# A nanobody against a YdhG-like domain-containing protein

This site asks a binder to cover a nonpolar leucine while accommodating the charged and polar side chains around it. The target, a YdhG-like domain-containing protein, presents that mixture on helices and an adjoining loop. The binder is a 113-residue nanobody, and both chains are numbered sequentially.

Target sequence: MDKGGINNPEENKSASMQIDKIIKEERTWKGEILIKIRKVINETDPRIYEEVKWKKPSNPAGIPVWSYNGIICFGNILKNSVRLTFPKGVKVVDQDGLFNSRMDSKTVRAVDYFENDTIDEKKLTSVILQIIDMNEKNALKKK

Starting nanobody: DVQLQASGGGSVQAGGSLRLSCVASQNISNFLAMGWYRQVPGSQRERVALILGDTKFYAGSVEGRFTISRDNAKNSIYLQMNNLKPEDSAVYYCRAYLNRWYWGQGTQVTVSS

Computed backbone of the complex, before any changes:
Amino acid sequence: MDKGGINNPEENKSASMQIDKIIKEERTWKGEILIKIRKVINETDPRIYEEVKWKKPSNPAGIPVWSYNGIICFGNILKNSVRLTFPKGVKVVDQDGLFNSRMDSKTVRAVDYFENDTIDEKKLTSVILQIIDMNEKNALKKK
Amino acid sequence: DVQLQASGGGSVQAGGSLRLSCVASQNISNFLAMGWYRQVPGSQRERVALILGDTKFYAGSVEGRFTISRDNAKNSIYLQMNNLKPEDSAVYYCRAYLNRWYWGQGTQVTVSS
């Protein structure tokens, strides 16, 4: 059961440096997309912290994760896209249609970004703000 | 660029009330989000209350005691703070999103026991 990351300043700095390396080593438009997504996410709330999760032989660098009282979203580099996945995406009010992937999942939603896509910062910000509220409310129930 | 001017802070006894105001330099009807954050020394700024579209969110520690509101005609948002507690003492900042995030300068709230 993944309850999200523990907020440890030294571990968070290491995760952010690992994400810097992932982006730097991605020498395509996907790296640019990740930079823009990361900026929007981190600017949404000062309490958001970065993690790197799910390191495995096929992806030894792992996957960037953004968290506050649990996972908000994570970013996969895929063959033809950068996918930002929201584990609680089904619960989000997405009035203007940010999500375009994982639409048949019972819990998850995602955004696939393709080459030449722009980041819709308002829609992304709205989704992140809602998930922060859900995560904060859930943390209070567990106290 | 958007400028946010916060006011209404001060000192009150526990159980008292204060009303914070935040005036924006631009028409707030188009803002995605507006809200209040607070900070005690040595801590990160934490969200207190937020209006996102037509939906209001509150931190659990203030729910039922604080009310956020907006007045588009006055380009203002407000935080009505009732039944104040010493732990509500902090610098309060308004924050808004139009094309990016903007912070106002802080206003001090001090609640004595």
């Amino acid at each position: 059961m993944d309850k999200g990351g523990i907020n440890n300043p030294e571990e968070n700095k290491s995760a952010s440096m690992q994400i810097d390396k992932i982006i730097k080593e991605e020498r395509t438009w996907k790296g640019e997309i990740l930079i823009k997504i990361r900026k929007v996410i981190n600017e949404t709330d000062p309490r958001i912290y970065e993690e790197v999760k799910w390191k495995k032989p096929s992806n030894p660098a792992g996957i960037p994760v953004w968290s506050y009282n649990g996972i908000i979203c994570f970013g996969n580099i895929l063959k033809n896209s950068v996918r930002l996945t929201f584990p609680k995406g089904v619960k989000v009010v997405d009035q203007d249609g940010l999500f375009n992937s994982r639409m048949d999942s019972k819990t998850v939603r995602a955004v696939d970004y393709f080459e030449n896509d722009t980041i819709d910062e308002k829609k992304l910000t709205s989704v992140i703000l809602q998930i922060i509220d859900m995560n904060e409310k859930n943390a209070l129930k567990k106290k | 660029d958007v400028q946010l001017q916060a006011s209404g802070g001060g000192s009150v006894q526990a159980g008292g009330s204060l009303r914070l105001s935040c005036v924006a330099s631009q028409n707030i009807s188009n803002f995605l989000a507006m809200g209040w954050y607070r900070q005690v020394p040595g801590s990160q700024r934490e969200r207190v209350a937020l209006i996102l579209g037509d939906t209001k969110f509150y931190a659990g520690s203030v729910e039922g005691r604080f009310t956020i509101s907006r007045d588009n005609a006055k380009n203002s948002i407000y935080l009505q703070m009732n039944n104040l507690k010493p732990e509500d003492s902090a610098v309060y900042y308004c924050r808004a999103y139009l094309n990016r995030w903007y912070w106002g300068q802080g206003t001090q709230v001090t609640v004595s026991s």

On the target, L129 shares a helical face with K122, T125, S126, Q130, D133, E136 and K137. Nearby, E43 and T44 end another helix, which leads into the loop D45, P46 and R47.

All structures and binding outcomes here are computational estimates, and none has been measured. Each round changes the parent, meaning the best design so far, and is compared with it.

## Round 1: G53N/L98H

Binder G53, in CDR2, has no steady target contact, and L98, in CDR3, only grazes target K122. Changing both is expected to enhance affinity greatly, and this design becomes the parent.

N53 just reaches target Q95, H98 still only grazes K122, and binder L52 gains packing against target Q130. These modest differences do not explain so large a gain, and neither change can be credited alone.

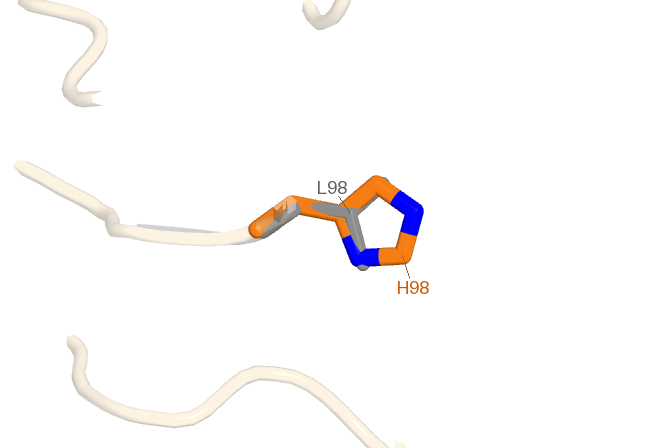
L98H, with no target residue close enough to draw; close-ups show the old side chain in gray, the new one in orange and target residues in blue. Throughout, dashed lines are the polar contacts of just the one model drawn; the discussion ignores those that don't recur across predictions.

## Round 2: Y58M

Y58, in CDR2, hydrogen-bonds through its backbone to target K137. The methionine variant ranks better and is carried forward.

M58 keeps that bond, which needs no particular side chain. The contacts leave the improvement unexplained.

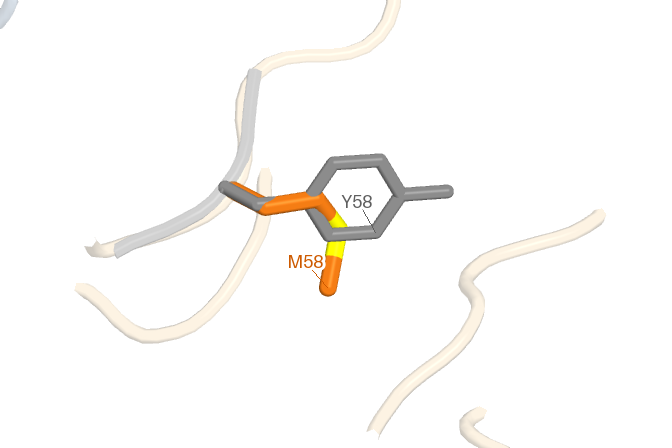
Y58M, with no target residue near enough to be shown.

## Round 3: F57L

F57, also in CDR2, packs against target D133. With leucine here the design is a far better predicted binder, and it takes over as parent.

L57 still lies against D133. The binder's framework R47 now packs on D133 too, and regains a salt bridge to target E136 seen in the starting design. The smaller side chain may give that arginine room to settle against the two acids.

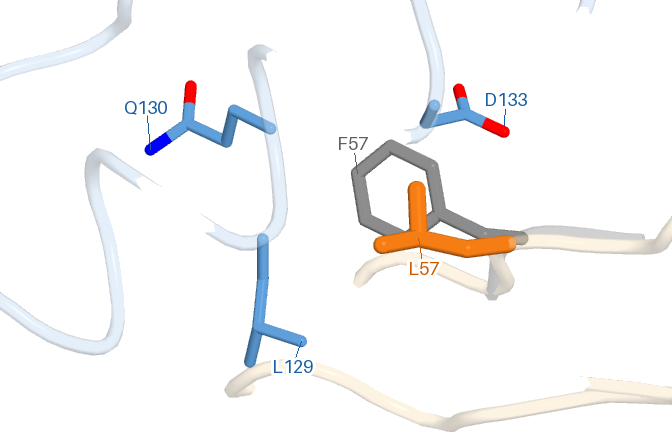
F57L beside target L129, Q130 and D133.

## Round 4: L50V

CDR2 residue L50 rests on target L129. Shortening it to valine leaves predicted affinity about the same, so the parent stays.

V50 has no steady target contact, but binder L57 now packs on L129. This neighbor may make up for the lost nonpolar contact.

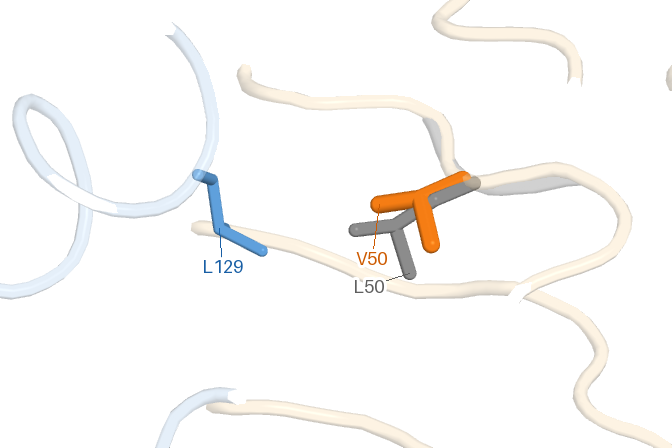
L50V with target L129.

## Round 5: R95A

R95, in CDR3, hydrogen-bonds to the backbone of target E43 and T44. By the model, the alanine variant is far less likely to bind, and it is dropped.

A95 makes no steady contact, and binder W101 loses its packing on the same two residues. Carbonyls at the end of a helix are good partners for arginine, which probably anchors this part of the interface.

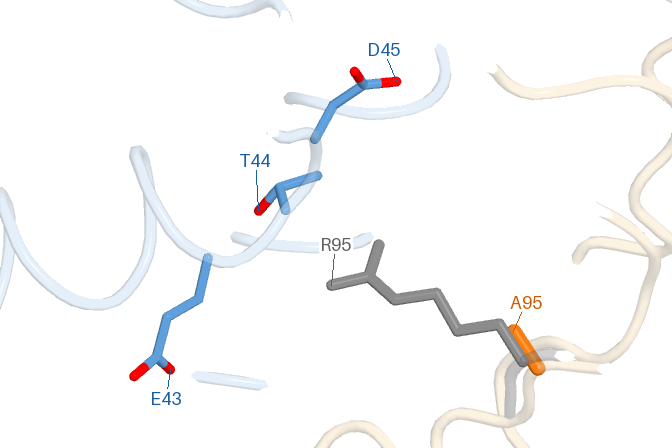
R95A near target E43, T44 and D45.

## Round 6: L52Q

L52, in CDR2, packs against target S126, L129 and Q130. Glutamine in its place is expected to reduce affinity sharply, and the parent keeps leucine.

Q52 hydrogen-bonds to S126, including its backbone, and still touches L129, but no longer packs on Q130. The new bonds probably fail to repay the cost of stripping water from an amide and giving up leucine's nonpolar fit.

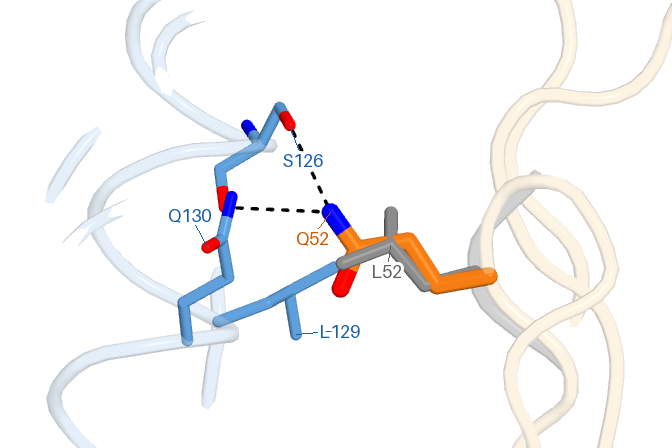
L52Q alongside target S126, L129 and Q130.

## Round 7: L50F

Here L50, which packs on target L129, becomes phenylalanine. The design ranks far worse and is set aside.

F50 has no steady target contact, while binder Y37 gains a hydrogen bond to target D45 and packs on D45 and P46. Valine also loses the L129 contact, without a penalty, so the likelier trouble is that the ring's bulk shifts how the two proteins meet.

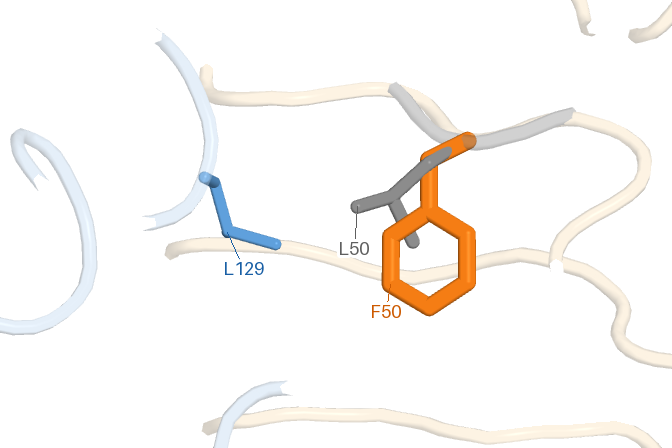
L50F with target L129.

## Round 8: R95H

Histidine replaces the arginine that bonds to the backbone of target E43 and T44. The result is a poorer predicted binder, and it is not kept.

H95 has no steady contact, although binder Y37 picks up a hydrogen bond to target D45. Histidine is shorter and mostly uncharged, and probably cannot reach the carbonyls.

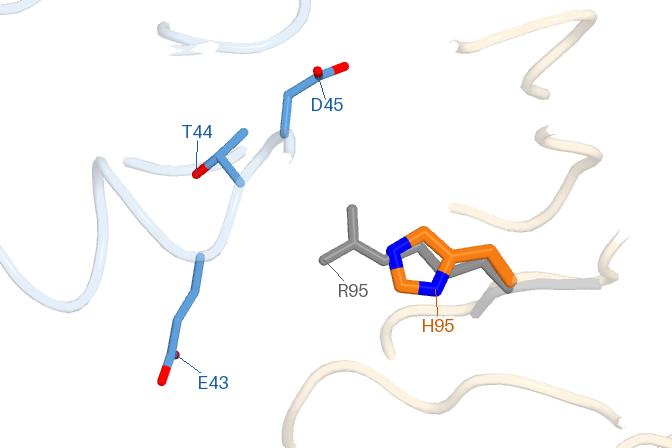
R95H near target E43, T44 and D45.

## Round 9: R95K

Lysine preserves the charge of R95, the partner of the target's E43 and T44 backbone. This change is expected to reduce affinity, so arginine remains.

K95 does bond to both residues, and binder Y37 again bonds to target D45. Charge and reach therefore seem insufficient. Arginine's flat guanidinium group, with its several donors, may hold the carbonyls in better geometry than a single amine can.

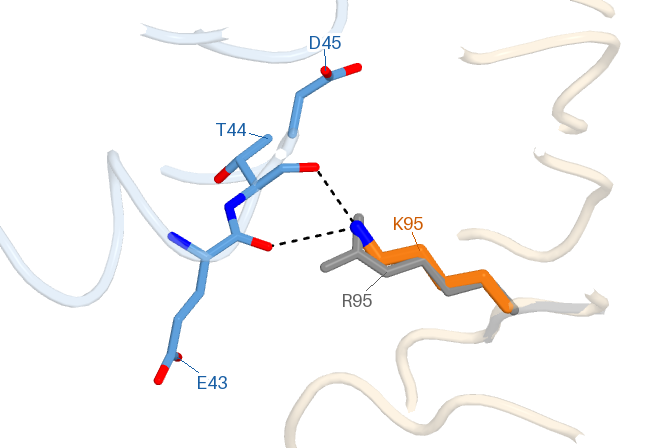
R95K near target E43, T44 and D45.

## Round 10: M58G/R95S

In the parent, M58 only brushes target D133 and K137, while R95 bonds to the backbone of E43 and T44. The double variant is much less likely to bind, by the model, and is discarded.

The prediction finds no reliable placement on the target, so new contacts cannot be described. Losing R95 fits the earlier rounds, but a flexible glycine at 58 may also contribute, and this round cannot separate them.

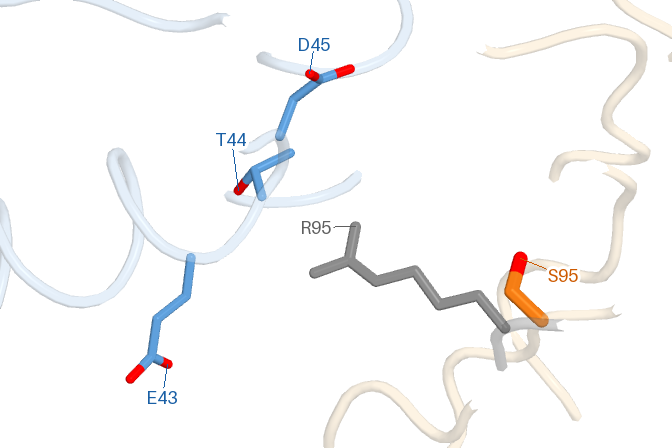
R95S, one of the two changes, with target E43, T44 and D45.

## Round 11: A33V

A33, in CDR1, lies at the edge of contact with target L129. The valine variant ranks about level with the parent, which is retained.

V33 and binder L57 both now pack on L129, and binder Y97 hydrogen-bonds to target E121. However, binder L52 loses its packing on Q130, so the gains and the loss may cancel.

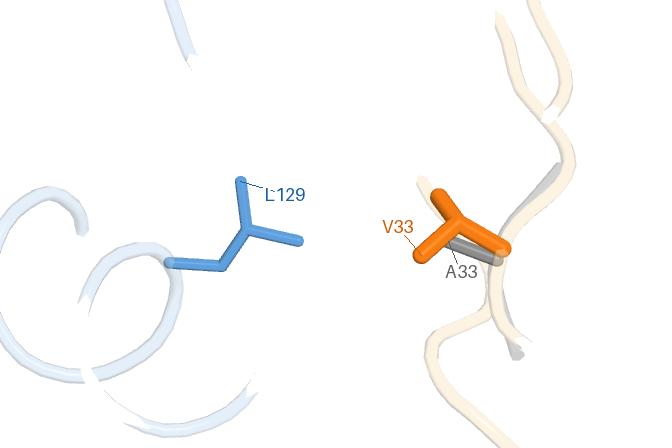
A33V with target L129.

## Round 12: H98D

H98, in CDR3, has no steady target contact in the current parent. Aspartate makes no appreciable difference to predicted affinity and is not adopted.

D98 has no steady contact either, which probably explains why the added negative charge matters little.

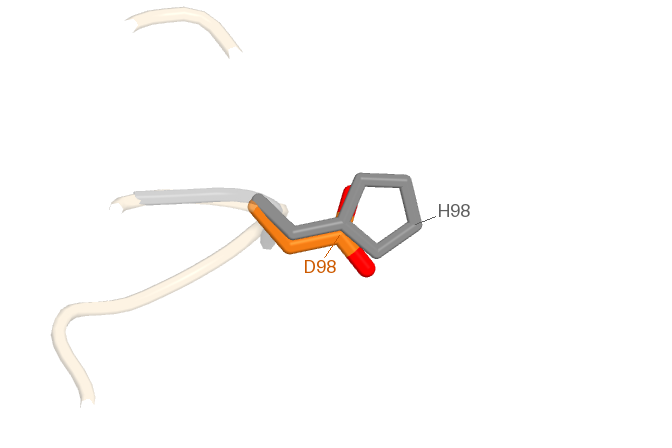
H98D, with no target residue close enough to draw.

## Round 13: L32Y

CDR1 residue L32 packs against target K122, T125 and S126. Tyrosine makes a poorer predicted binder, and leucine stays.

Y32 hydrogen-bonds to the backbone of K122 and packs on K122 and S126, but loses T125. Binder L57 gains contact with target L129, while L52 loses Q130 and W101 loses T44. The larger ring seems to disturb packing well beyond its own position.

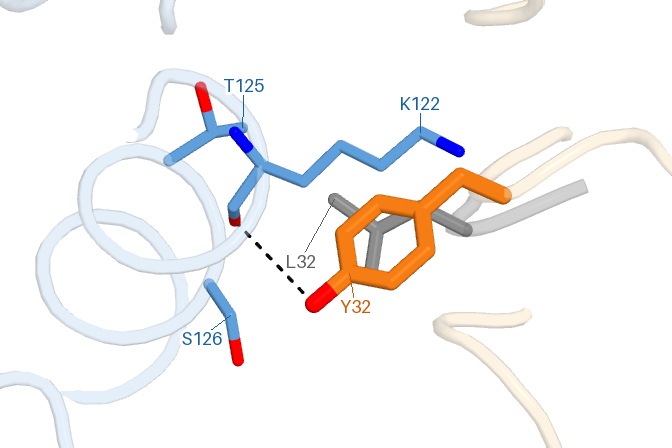
L32Y beside target K122, T125 and S126.

## Round 14: N99D

N99, in CDR3, makes no steady contact with the target. Swapping its amide for an acid leaves the ranking essentially unchanged, and the parent stands.

D99 also stays clear of the target, so its charge presumably has little to act on.

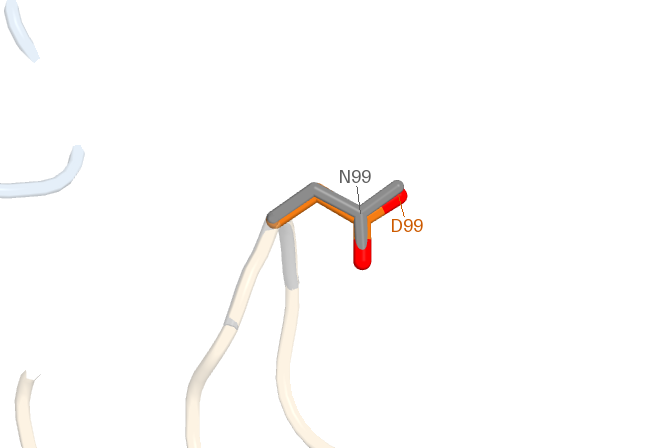
N99D, with no target residue near enough to be shown.

## Round 15: N30P

N30, in CDR1, makes only glancing contact with target K122. The proline variant is about as likely to bind as the parent, by the model, and does not replace it.

P30 grazes K122 in the same way. The loop appears to tolerate a stiffer backbone here without benefiting from it.

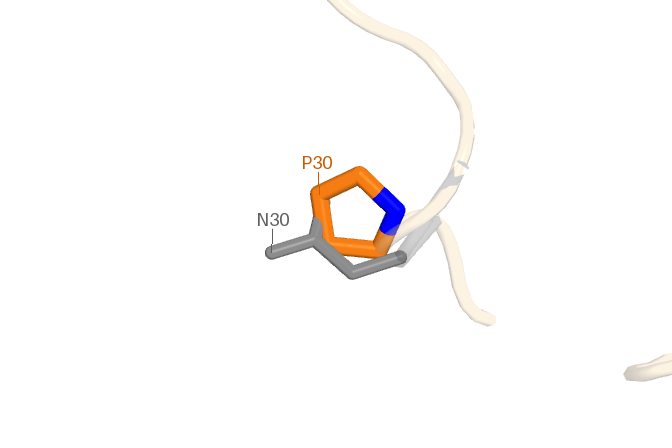
N30P, with no target residue close enough to draw.

## The resulting design

The best design is the one from round 3, carrying G53N/F57L/Y58M/L98H. It ranks far better than the starting nanobody, and its interface is predicted with confidence.

Final nanobody: DVQLQASGGGSVQAGGSLRLSCVASQNISNFLAMGWYRQVPGSQRERVALILNDTKLMAGSVEGRFTISRDNAKNSIYLQMNNLKPEDSAVYYCRAYHNRWYWGQGTQVTVSS

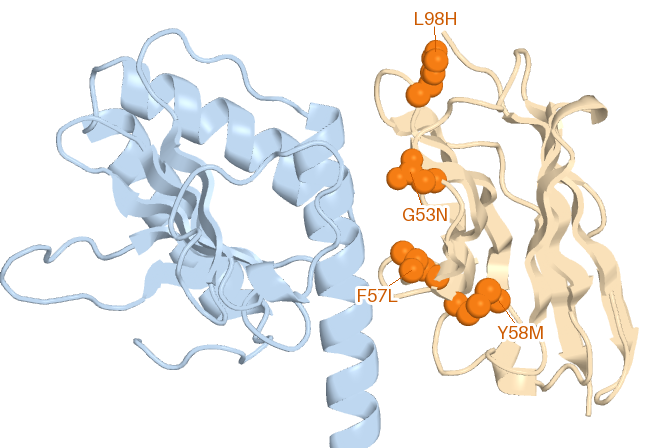
The final complex, with the target in pale blue, the binder in pale orange and side chains that differ from the start as orange spheres.

## What the predictions favor on this target

At the target's E43 and T44 backbone, the predictions favor arginine at binder position 95. Alanine, histidine and even lysine rank worse.

Along the helical face, they favor medium-sized aliphatic side chains: binder L32 against target K122, T125 and S126, L52 against S126, L129 and Q130, and L57 against D133. Leucine or valine suits position 50, near target L129. Methionine is preferred to tyrosine at 58, though the reason is unclear.

Other binder contacts appear to support the interface but are never varied. Y97 packs on target K122 and T125, and W101 spans E43, T44, T125 and L129. Q44 and W103 meet target P46. Binder R47 forms salt bridges with target D133 and E136, despite lying near the like charges of target R47 and K137.

The predictions argue against aromatic rings at binder positions 32, 50 and 57, and against glutamine at 52. At 32 and 52, new hydrogen bonds do not make up for altered packing. Positions 30, 33, 98 and 99 tolerate the single changes tried, with no predicted gain.